# Fitting a minibinder to a SHOCT domain-containing protein

This site on a SHOCT domain-containing protein poses a mixed chemical problem. Acidic side chains lie among exposed methionines and aromatic rings, while a loop and the end of the chain offer bare backbone. A binder has to cover the greasy patches without stranding polar groups away from water.

The target sequence is: MSHEYRILEQMLIKGQISRQEFKERIDIEYGKLEQELMNDEITPDEHVERYNALMELEPQSFGPPELHEHI

The starting minibinder, 90 residues long, is: RSVVKRAIAFLEKWVAKTGSPELEGWLNRVKEARREALREPTSRNLRNLFNLAAIGLKAILSDHKGELSPEEAEEARRMIYELFALMRAA

Here is the predicted structure of the unmutated complex.
């Protein structure tokens, strides 16, 4: 797990950023991983590892029902 | 037609064509993630499915670039970006 993702989580816990700011930061990180993969800057395995670390920072929730048709 | 089903079909085609154990591994991960998303469509399970499908397609583009026609490569790339958009929506 990346040290930088732990820093974001700690900032949220300590109230240094809001939940909305945290979500925005996580979305930026997802976009960086997508770009790095598509530009061959990281391998597929590296992408999965970092992606999984980001997902561990997010709360569990029911996904949007309209996305079920895409499964 | 579901983009996930299209991605799986694309992966199945290329596993059969190449015999690649690595691609087969990605295909199996996508299928497992799909079973979990069908059983319990949480945001996490949906994101995992869409991301793994995109990664499997990217592995084909990276490992077999010279074997894909321009049309096949473009199809795979379109599916990848579609899957990333779905991942962000989940």
């Amino acid at each position: 797990m990346s040290h930088e993702y732990r820093i974001l989580e700690q900032m949220l816990i300590k109230g240094q950023i809001s939940r909305q700011e945290f979500k925005e930061r996580i979305d930026i990180e997802y976009g960086k991983l997508e770009q790095e993969l598509m530009n061959d800057e990281i391998t597929p395995d590296e992408h999965v590892e970092r992606y999984n670390a980001l997902m561990e920072l997010e709360p569990q929730s029911f996904g949007p029902p309209e996305l079920h048709e895409h499964i | 037609r579901s983009v996930v089903k299209r991605a799986i079909a694309f992966l199945e085609k290329w596993v059969a064509k190449t015999g690649s154990p690595e691609l087969e591994g990605w295909l199996n991960r996508v299928k497992e993630a799909r079973r979990e998303a069908l059983r319990e469509p949480t945001s996490r399970n949906l994101r995992n499915l869409f991301n793994l499908a995109a990664i499997g397609l990217k592995a084909i583009l990276s490992d077999h670039k010279g074997e894909l026609s321009p049309e096949e490569a473009e199809e795979a790339r379109r599916m990848i970006y579609e899957l990333f958009a779905l991942m962000r929506a989940a």

All structures and binding effects here are computed estimates that await experimental testing. Each variant is made from the best design so far, called the parent, and compared with it. Residues belong to the binder unless marked as the target's.

## V4T+N51V

V4 in helix 1 rests against target I71. N51 in helix 3 hydrogen-bonds to target H47 and touches target Y51. Is it true that these swaps change binding very little?

No, predicted binding improves, and this variant becomes the parent. T4 keeps its contact and adds a hydrogen bond to the backbone of target H70. V51 stays against target Y51 but loses its bond, while S62 gains one to target D40. The new bonds may outweigh the loss, though neither swap can be credited alone.

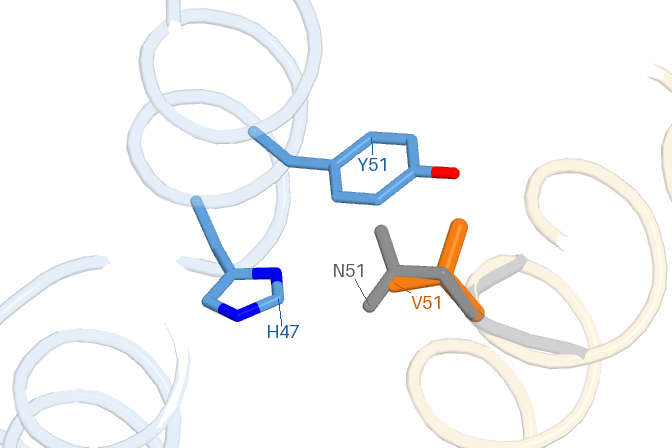
N51V beside target H47 and Y51, with the old side chain gray, the new one orange and target residues blue. Dashes in these pictures mark polar contacts in a single prediction; the text counts only contacts that most of the models share.

## L38K

L38 in helix 2 lies against target I71. What does lysine do to the interaction?

Nothing notable is predicted, so the parent stays. K38 still touches target I71, probably because its hydrocarbon stem can stand in for leucine.

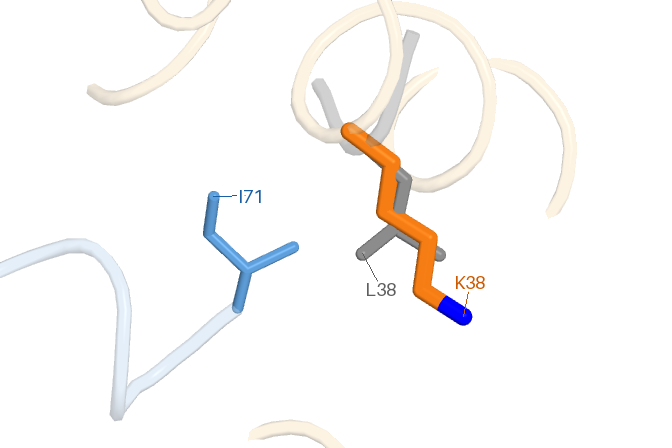
L38K beside target I71.

## T4N+T42L

T4 bonds to the backbone of target H70 and touches target I71. Loop residue T42 only grazes target S61, F62 and G63. Would this variant be a stronger or weaker candidate?

Neither; it is modelled as equivalent and set aside. N4 bonds to the backbone of target I71 instead, and L42 meets target F62. Polar links lost at S43, R44 and S62 may offset the added packing.

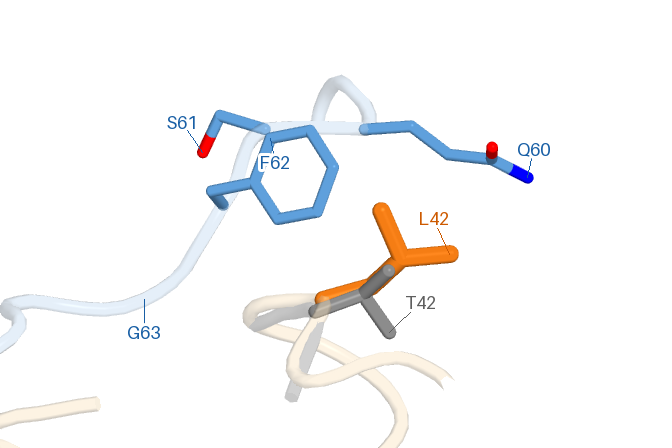
T42L beside target Q60, S61, F62 and G63.

## R47Y+L86S

R47 in helix 3 has a salt bridge to target E58 and a backbone hydrogen bond to target Y51, though it sits near the target's positive K23. L86 in helix 4 touches target H70. Does binding stay much the same?

No, predicted binding deteriorates, and both swaps are dropped. Y47 lies against target Y51 and M55 without the salt bridge, and S86 scarcely reaches the target. The lost charge pair is a plausible cause, but this variant cannot separate the two effects.

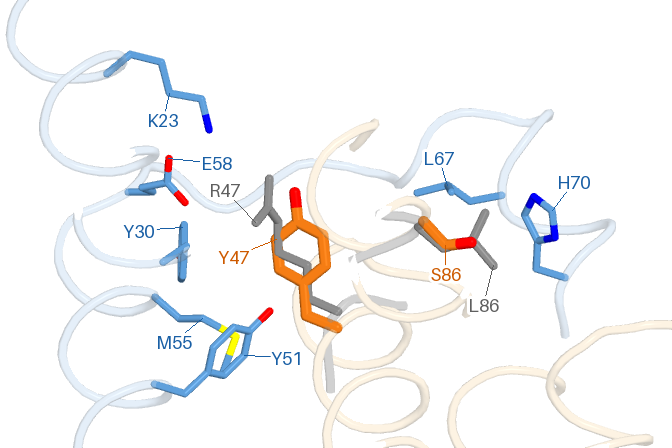
R47Y+L86S among target K23, Y51, M55, E58, L67 and H70.

## R44Q+L46W

In helix 3, R44 touches target M55 and Q60 and pairs with target E56, while L46 meets target G63 and I71. What do these swaps do to the interaction?

It is predicted to hold, leaving the parent in place. Q44 keeps the packing without the salt bridge, and W46 extends to target P64, L67 and H68. P41 loses contact with target F62 and H68, so the large ring may simply trade one set of contacts for another.

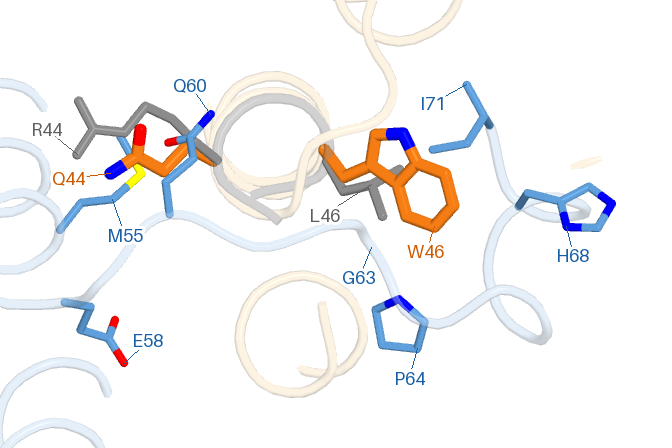
R44Q+L46W among target M55, Q60, G63, P64, H68 and I71.

## I55A

I55 in helix 3 presses against target P44 and H47. Would alanine make a stronger or weaker candidate?

Stronger, by prediction, and the swap carries forward. A55 touches only target P44. Elsewhere, T4 gains a bond to the backbone of target I71 and W26 reaches target D45, although several hydrogen bonds disappear. Alanine favors helices, and removing a branched side chain may let the surfaces settle together differently.

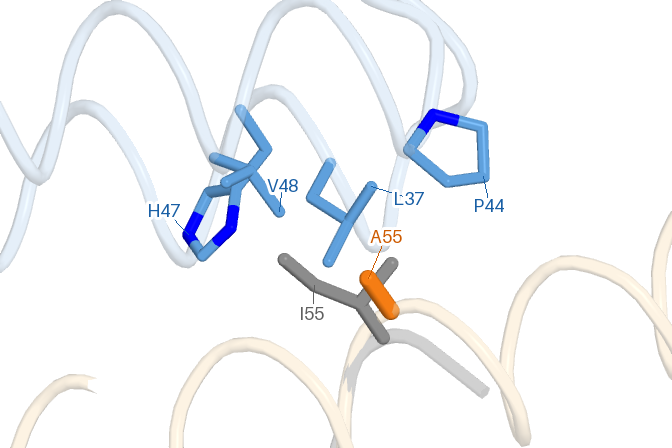
I55A beside target L37, P44, H47 and V48.

## A55M

A55 now contacts just target P44. Is it true that methionine makes little difference?

Yes, computed binding is similar, and alanine stays. M55 reaches target L37, P44, H47 and V48, but V51 and F84 lose contacts on the same patch. The flexible chain seems to fit at its neighbors' expense.

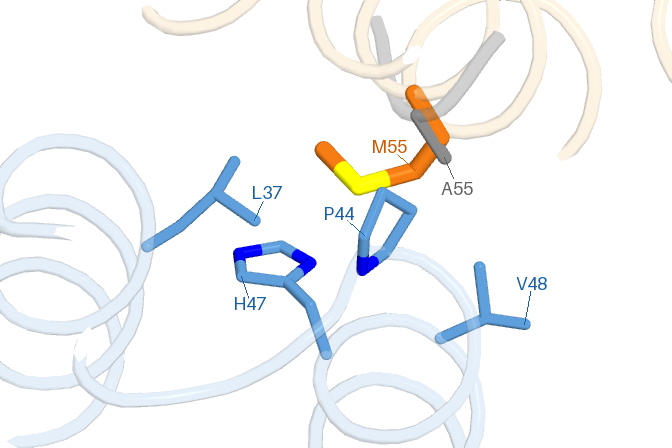
A55M beside target L37, P44, H47 and V48.

## R44I

In this parent, R44 touches target M55 and Q60 and bonds to the backbone of target E58. What does isoleucine do to the interaction?

Very little in the model, so the parent remains. Of those partners, I44 keeps only target Q60, while S62 regains its bond to target D40. Arginine appears dispensable in this setting.

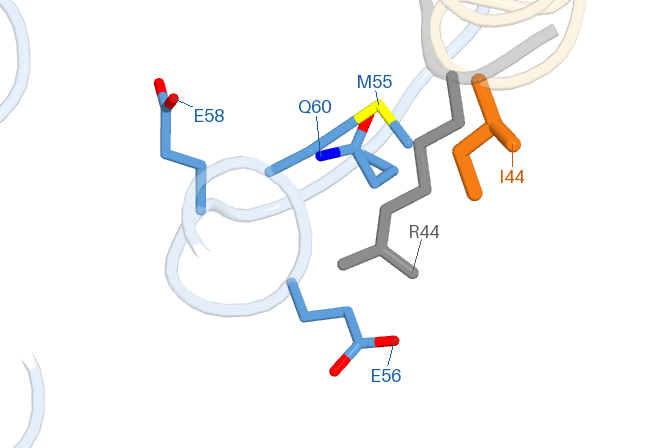
R44I beside target M55, E56, E58 and Q60.

## L86A

L86 leans on target H70. Would trimming it give a stronger or weaker candidate?

Neither, the prediction suggests, and leucine is retained. A86 hardly reaches the target, but V3 and T4 make new contacts with target H70, which may compensate.

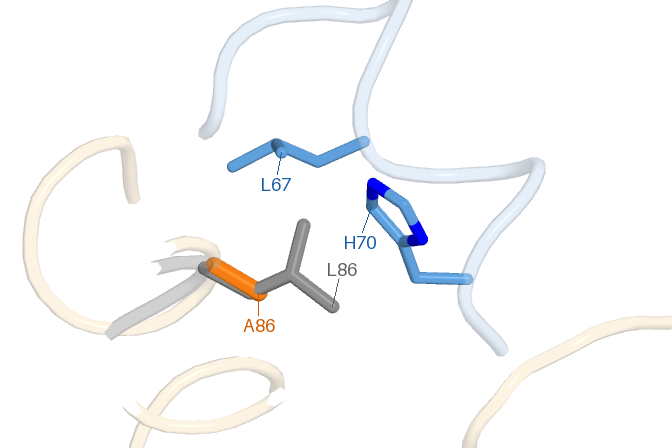
L86A beside target L67 and H70.

## R44D+R88L

R44 contacts target M55, Q60 and the E58 backbone, while R88 in helix 4 forms a salt bridge with target E34. Is binding largely unchanged without both arginines?

Yes, predicted binding holds, and the parent stands. D44 still touches target M55 and Q60, and L88 finds target Y30. That nonpolar contact might make up for the lost polar links.

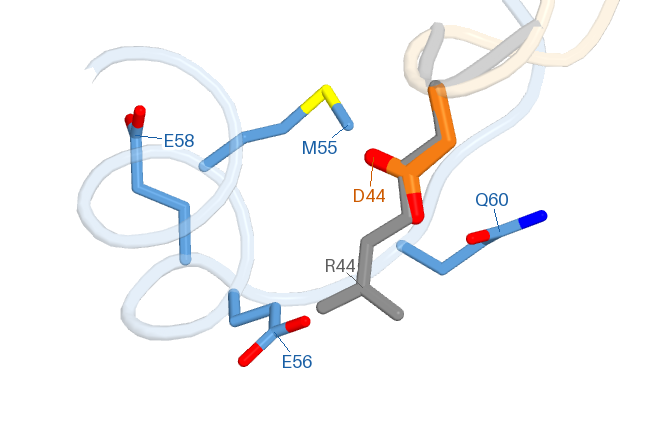
R44D beside target M55, E56, E58 and Q60.

## L86F

L86 has target H70 as its partner. What does an aromatic ring here do to the interaction?

The modelled interaction barely moves, so the swap is not kept. F86 touches both target L67 and H70, suggesting that extra coverage here is worth little.

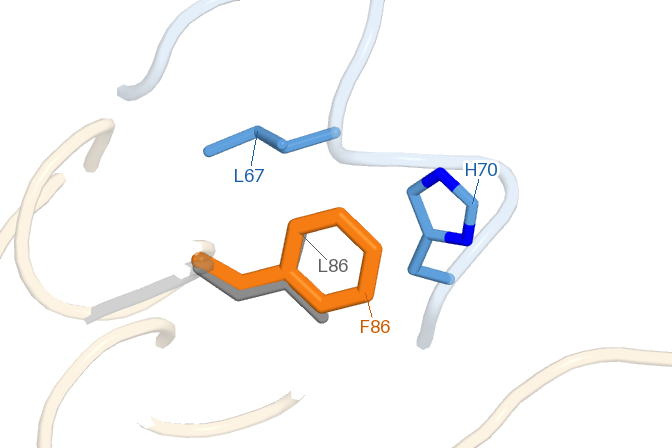
L86F beside target L67 and H70.

## T4V

T4 hydrogen-bonds to the backbone of target H70 and I71. Would restoring valine make a stronger or weaker candidate?

It is predicted to be equivalent, and threonine stays. Valine has no hydroxyl, but it nestles against both residues and bonds backbone to backbone with target H70, apparently a fair exchange.

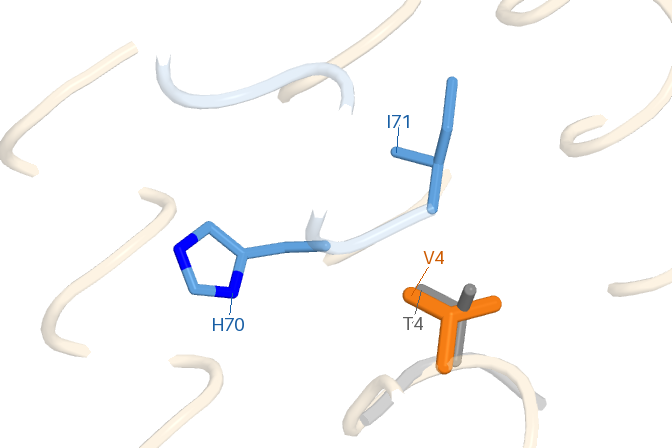
T4V beside target H70 and I71.

## R34F

R34 in helix 2 lies along target I71 and bonds to its backbone. Is it true that phenylalanine changes little?

Yes, expected binding is about level, and the parent is kept. F34 preserves the packing without the hydrogen bond, so nonpolar contact may be enough here.

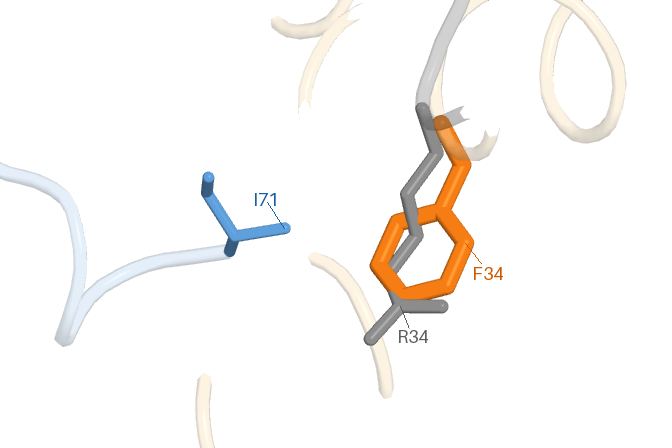
R34F beside target I71.

## F84H

F84 in helix 4 covers target E34, L37 and M38. What does histidine do to the interaction?

Nothing notable emerges in the prediction, and phenylalanine stays. H84 still touches target E34 and hydrogen-bonds to target H47, perhaps repaying the lost hydrophobic contact.

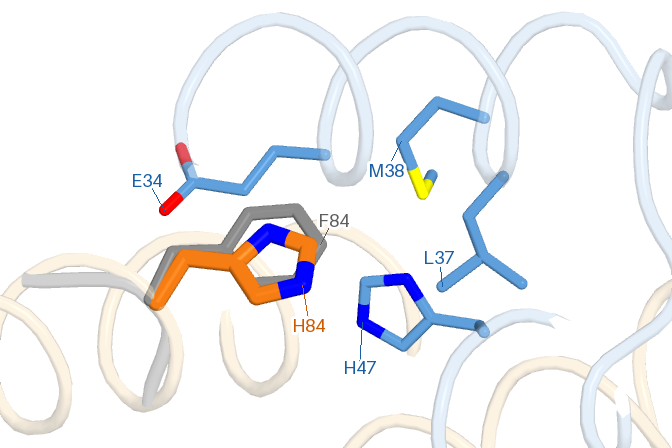
F84H beside target E34, L37, M38 and H47.

## L86M

L86 sits against target H70. Would methionine make a stronger or weaker candidate?

Neither; computed binding is comparable, and the parent stays. M86 makes the same contact, consistent with a position that accepts nonpolar side chains of varied size.

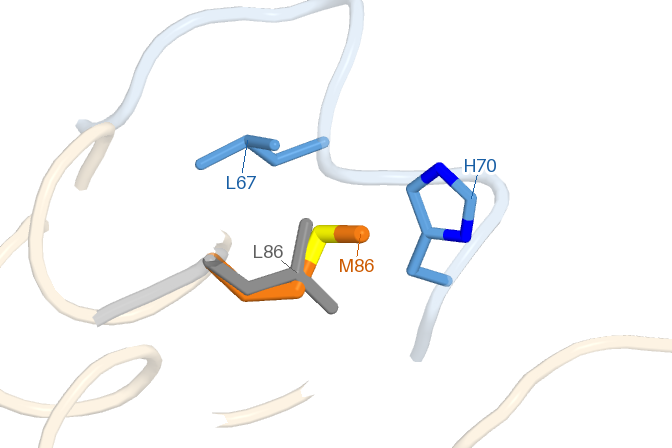
L86M beside target L67 and H70.

## V51N

V51 touches target V48 and Y51. Does a return to asparagine leave binding much as it is?

No, predicted binding improves, and this variant becomes the parent. N51 keeps target Y51 and recovers the hydrogen bond to target H47, while S62 again bonds to target D40. The amide probably suits the histidine better than valine does. Asparagine's earlier removal came with V4T and with I55 present, so that gain need not mean valine was preferred.

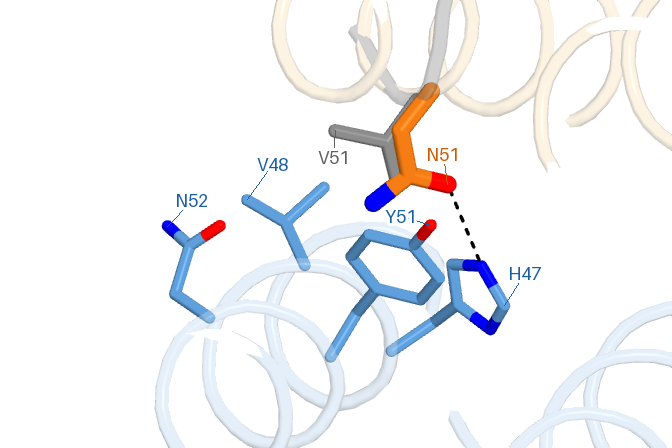
V51N beside target H47, V48, Y51 and N52.

## R44H+F84H

R44 now pairs with target E56, touches target M55 and Q60, and bonds to the backbone of target E58. F84 covers target E34, L37 and M38. What do two histidines do to the interaction?

They are predicted to loosen it and are dropped. H44 hydrogen-bonds to target M55, E58 and Q60 but lacks the salt bridge. H84 loses target L37, this time with no bond to target H47. Either loss could matter, since F84H alone was tolerated in a different parent.

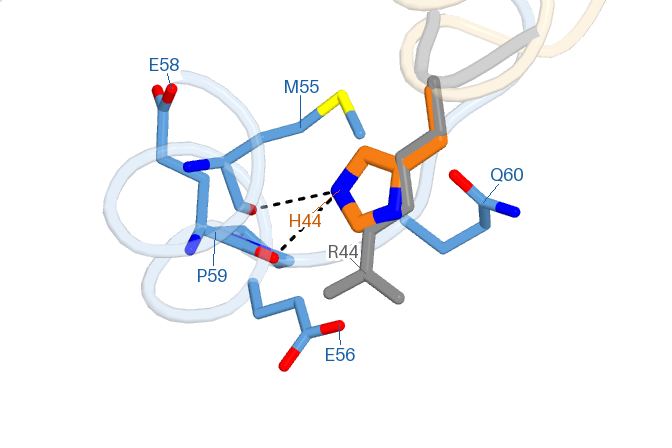
R44H beside target M55, E56, E58, P59 and Q60.

## R47S

R47 lies across target Y51 and M55 and pairs with target E58, still near target K23. Would serine make a stronger or weaker candidate?

Weaker, the model indicates, so arginine stays. S47 retains only target M55. Serine probably lacks both the reach to cover the tyrosine and the charge to pair with the glutamate.

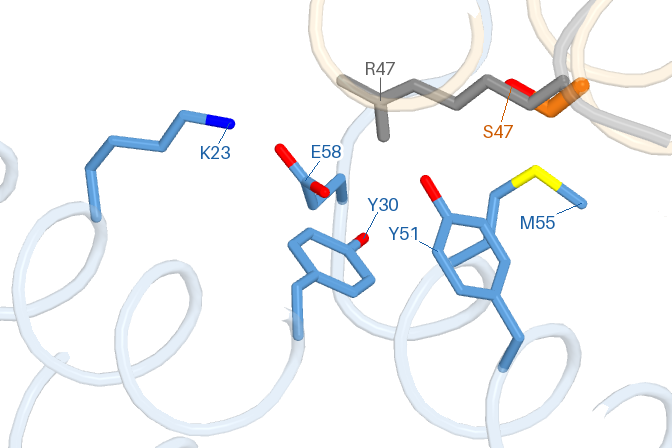
R47S among target K23, Y51, M55 and E58.

## R44F+D63E

R44 engages target M55, E56, E58 and Q60, whereas D63, further along helix 3, has no lasting contact with the target. Is it true that these swaps matter little?

No, predicted binding deteriorates, and the parent stands. F44 touches only target M55, and R47 slips off target Y51. The losses around position 44 are the likelier cause, although an indirect effect of D63E cannot be excluded.

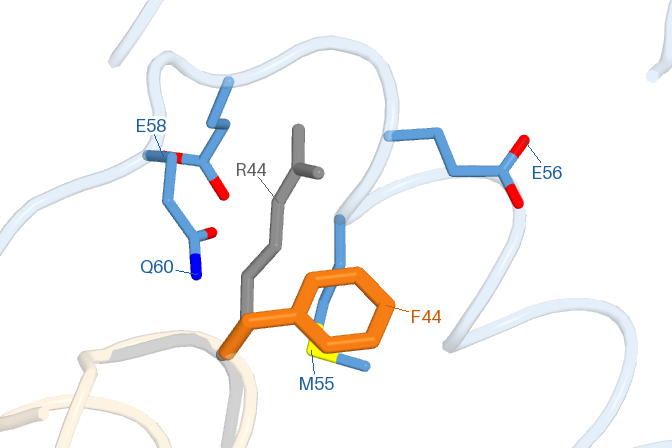
R44F beside target M55, E56, E58 and Q60.

## The resulting design: V4T+I55A

The best design overall is: RSVTKRAIAFLEKWVAKTGSPELEGWLNRVKEARREALREPTSRNLRNLFNLAAAGLKAILSDHKGELSPEEAEEARRMIYELFALMRAA

With position 51 back to asparagine, it differs from the start only by V4T+I55A. It is predicted to be a far better binder, and its interface is modelled with confidence.

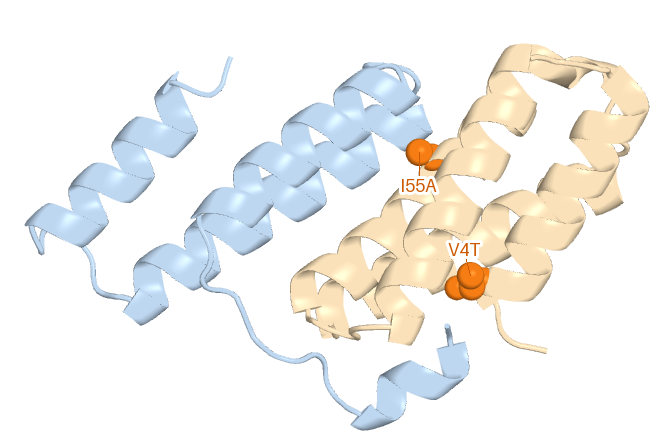
The final complex, with the target pale blue, the binder pale orange and the V4T+I55A side chains as orange spheres.

## What this target wants from a binder

The clearest predicted preferences lie along helix 3. Position 47 favors a long, positive side chain that spans target Y51 and M55 and pairs with target E58. Position 51 favors an amide that can bond to target H47. At 55, alanine does better than branched isoleucine, and flexible methionine is tolerated.

Around this center, T4, R34, L38 and L46 gather at target I71, while P41 and S43 bond to the target's loop backbone. W26 covers target P44 and V48, and I80, Y81 and F84 surround target M38. R29, K58 and R88 supply positive partners for target D45, D40 and E34, respectively. Many of these contacts are never varied, so their individual worth is unknown. Positions 4, 34, 38 and 86 accept quite different side chains with little predicted effect.

The predictions argue against shortening R47 to serine, and against R47Y+L86S, R44H+F84H and R44F+D63E. Position 44 tolerates several swaps in earlier parents, but arginine is the safer choice in the final setting. Bulk added merely to touch more of the target brings no predicted gain.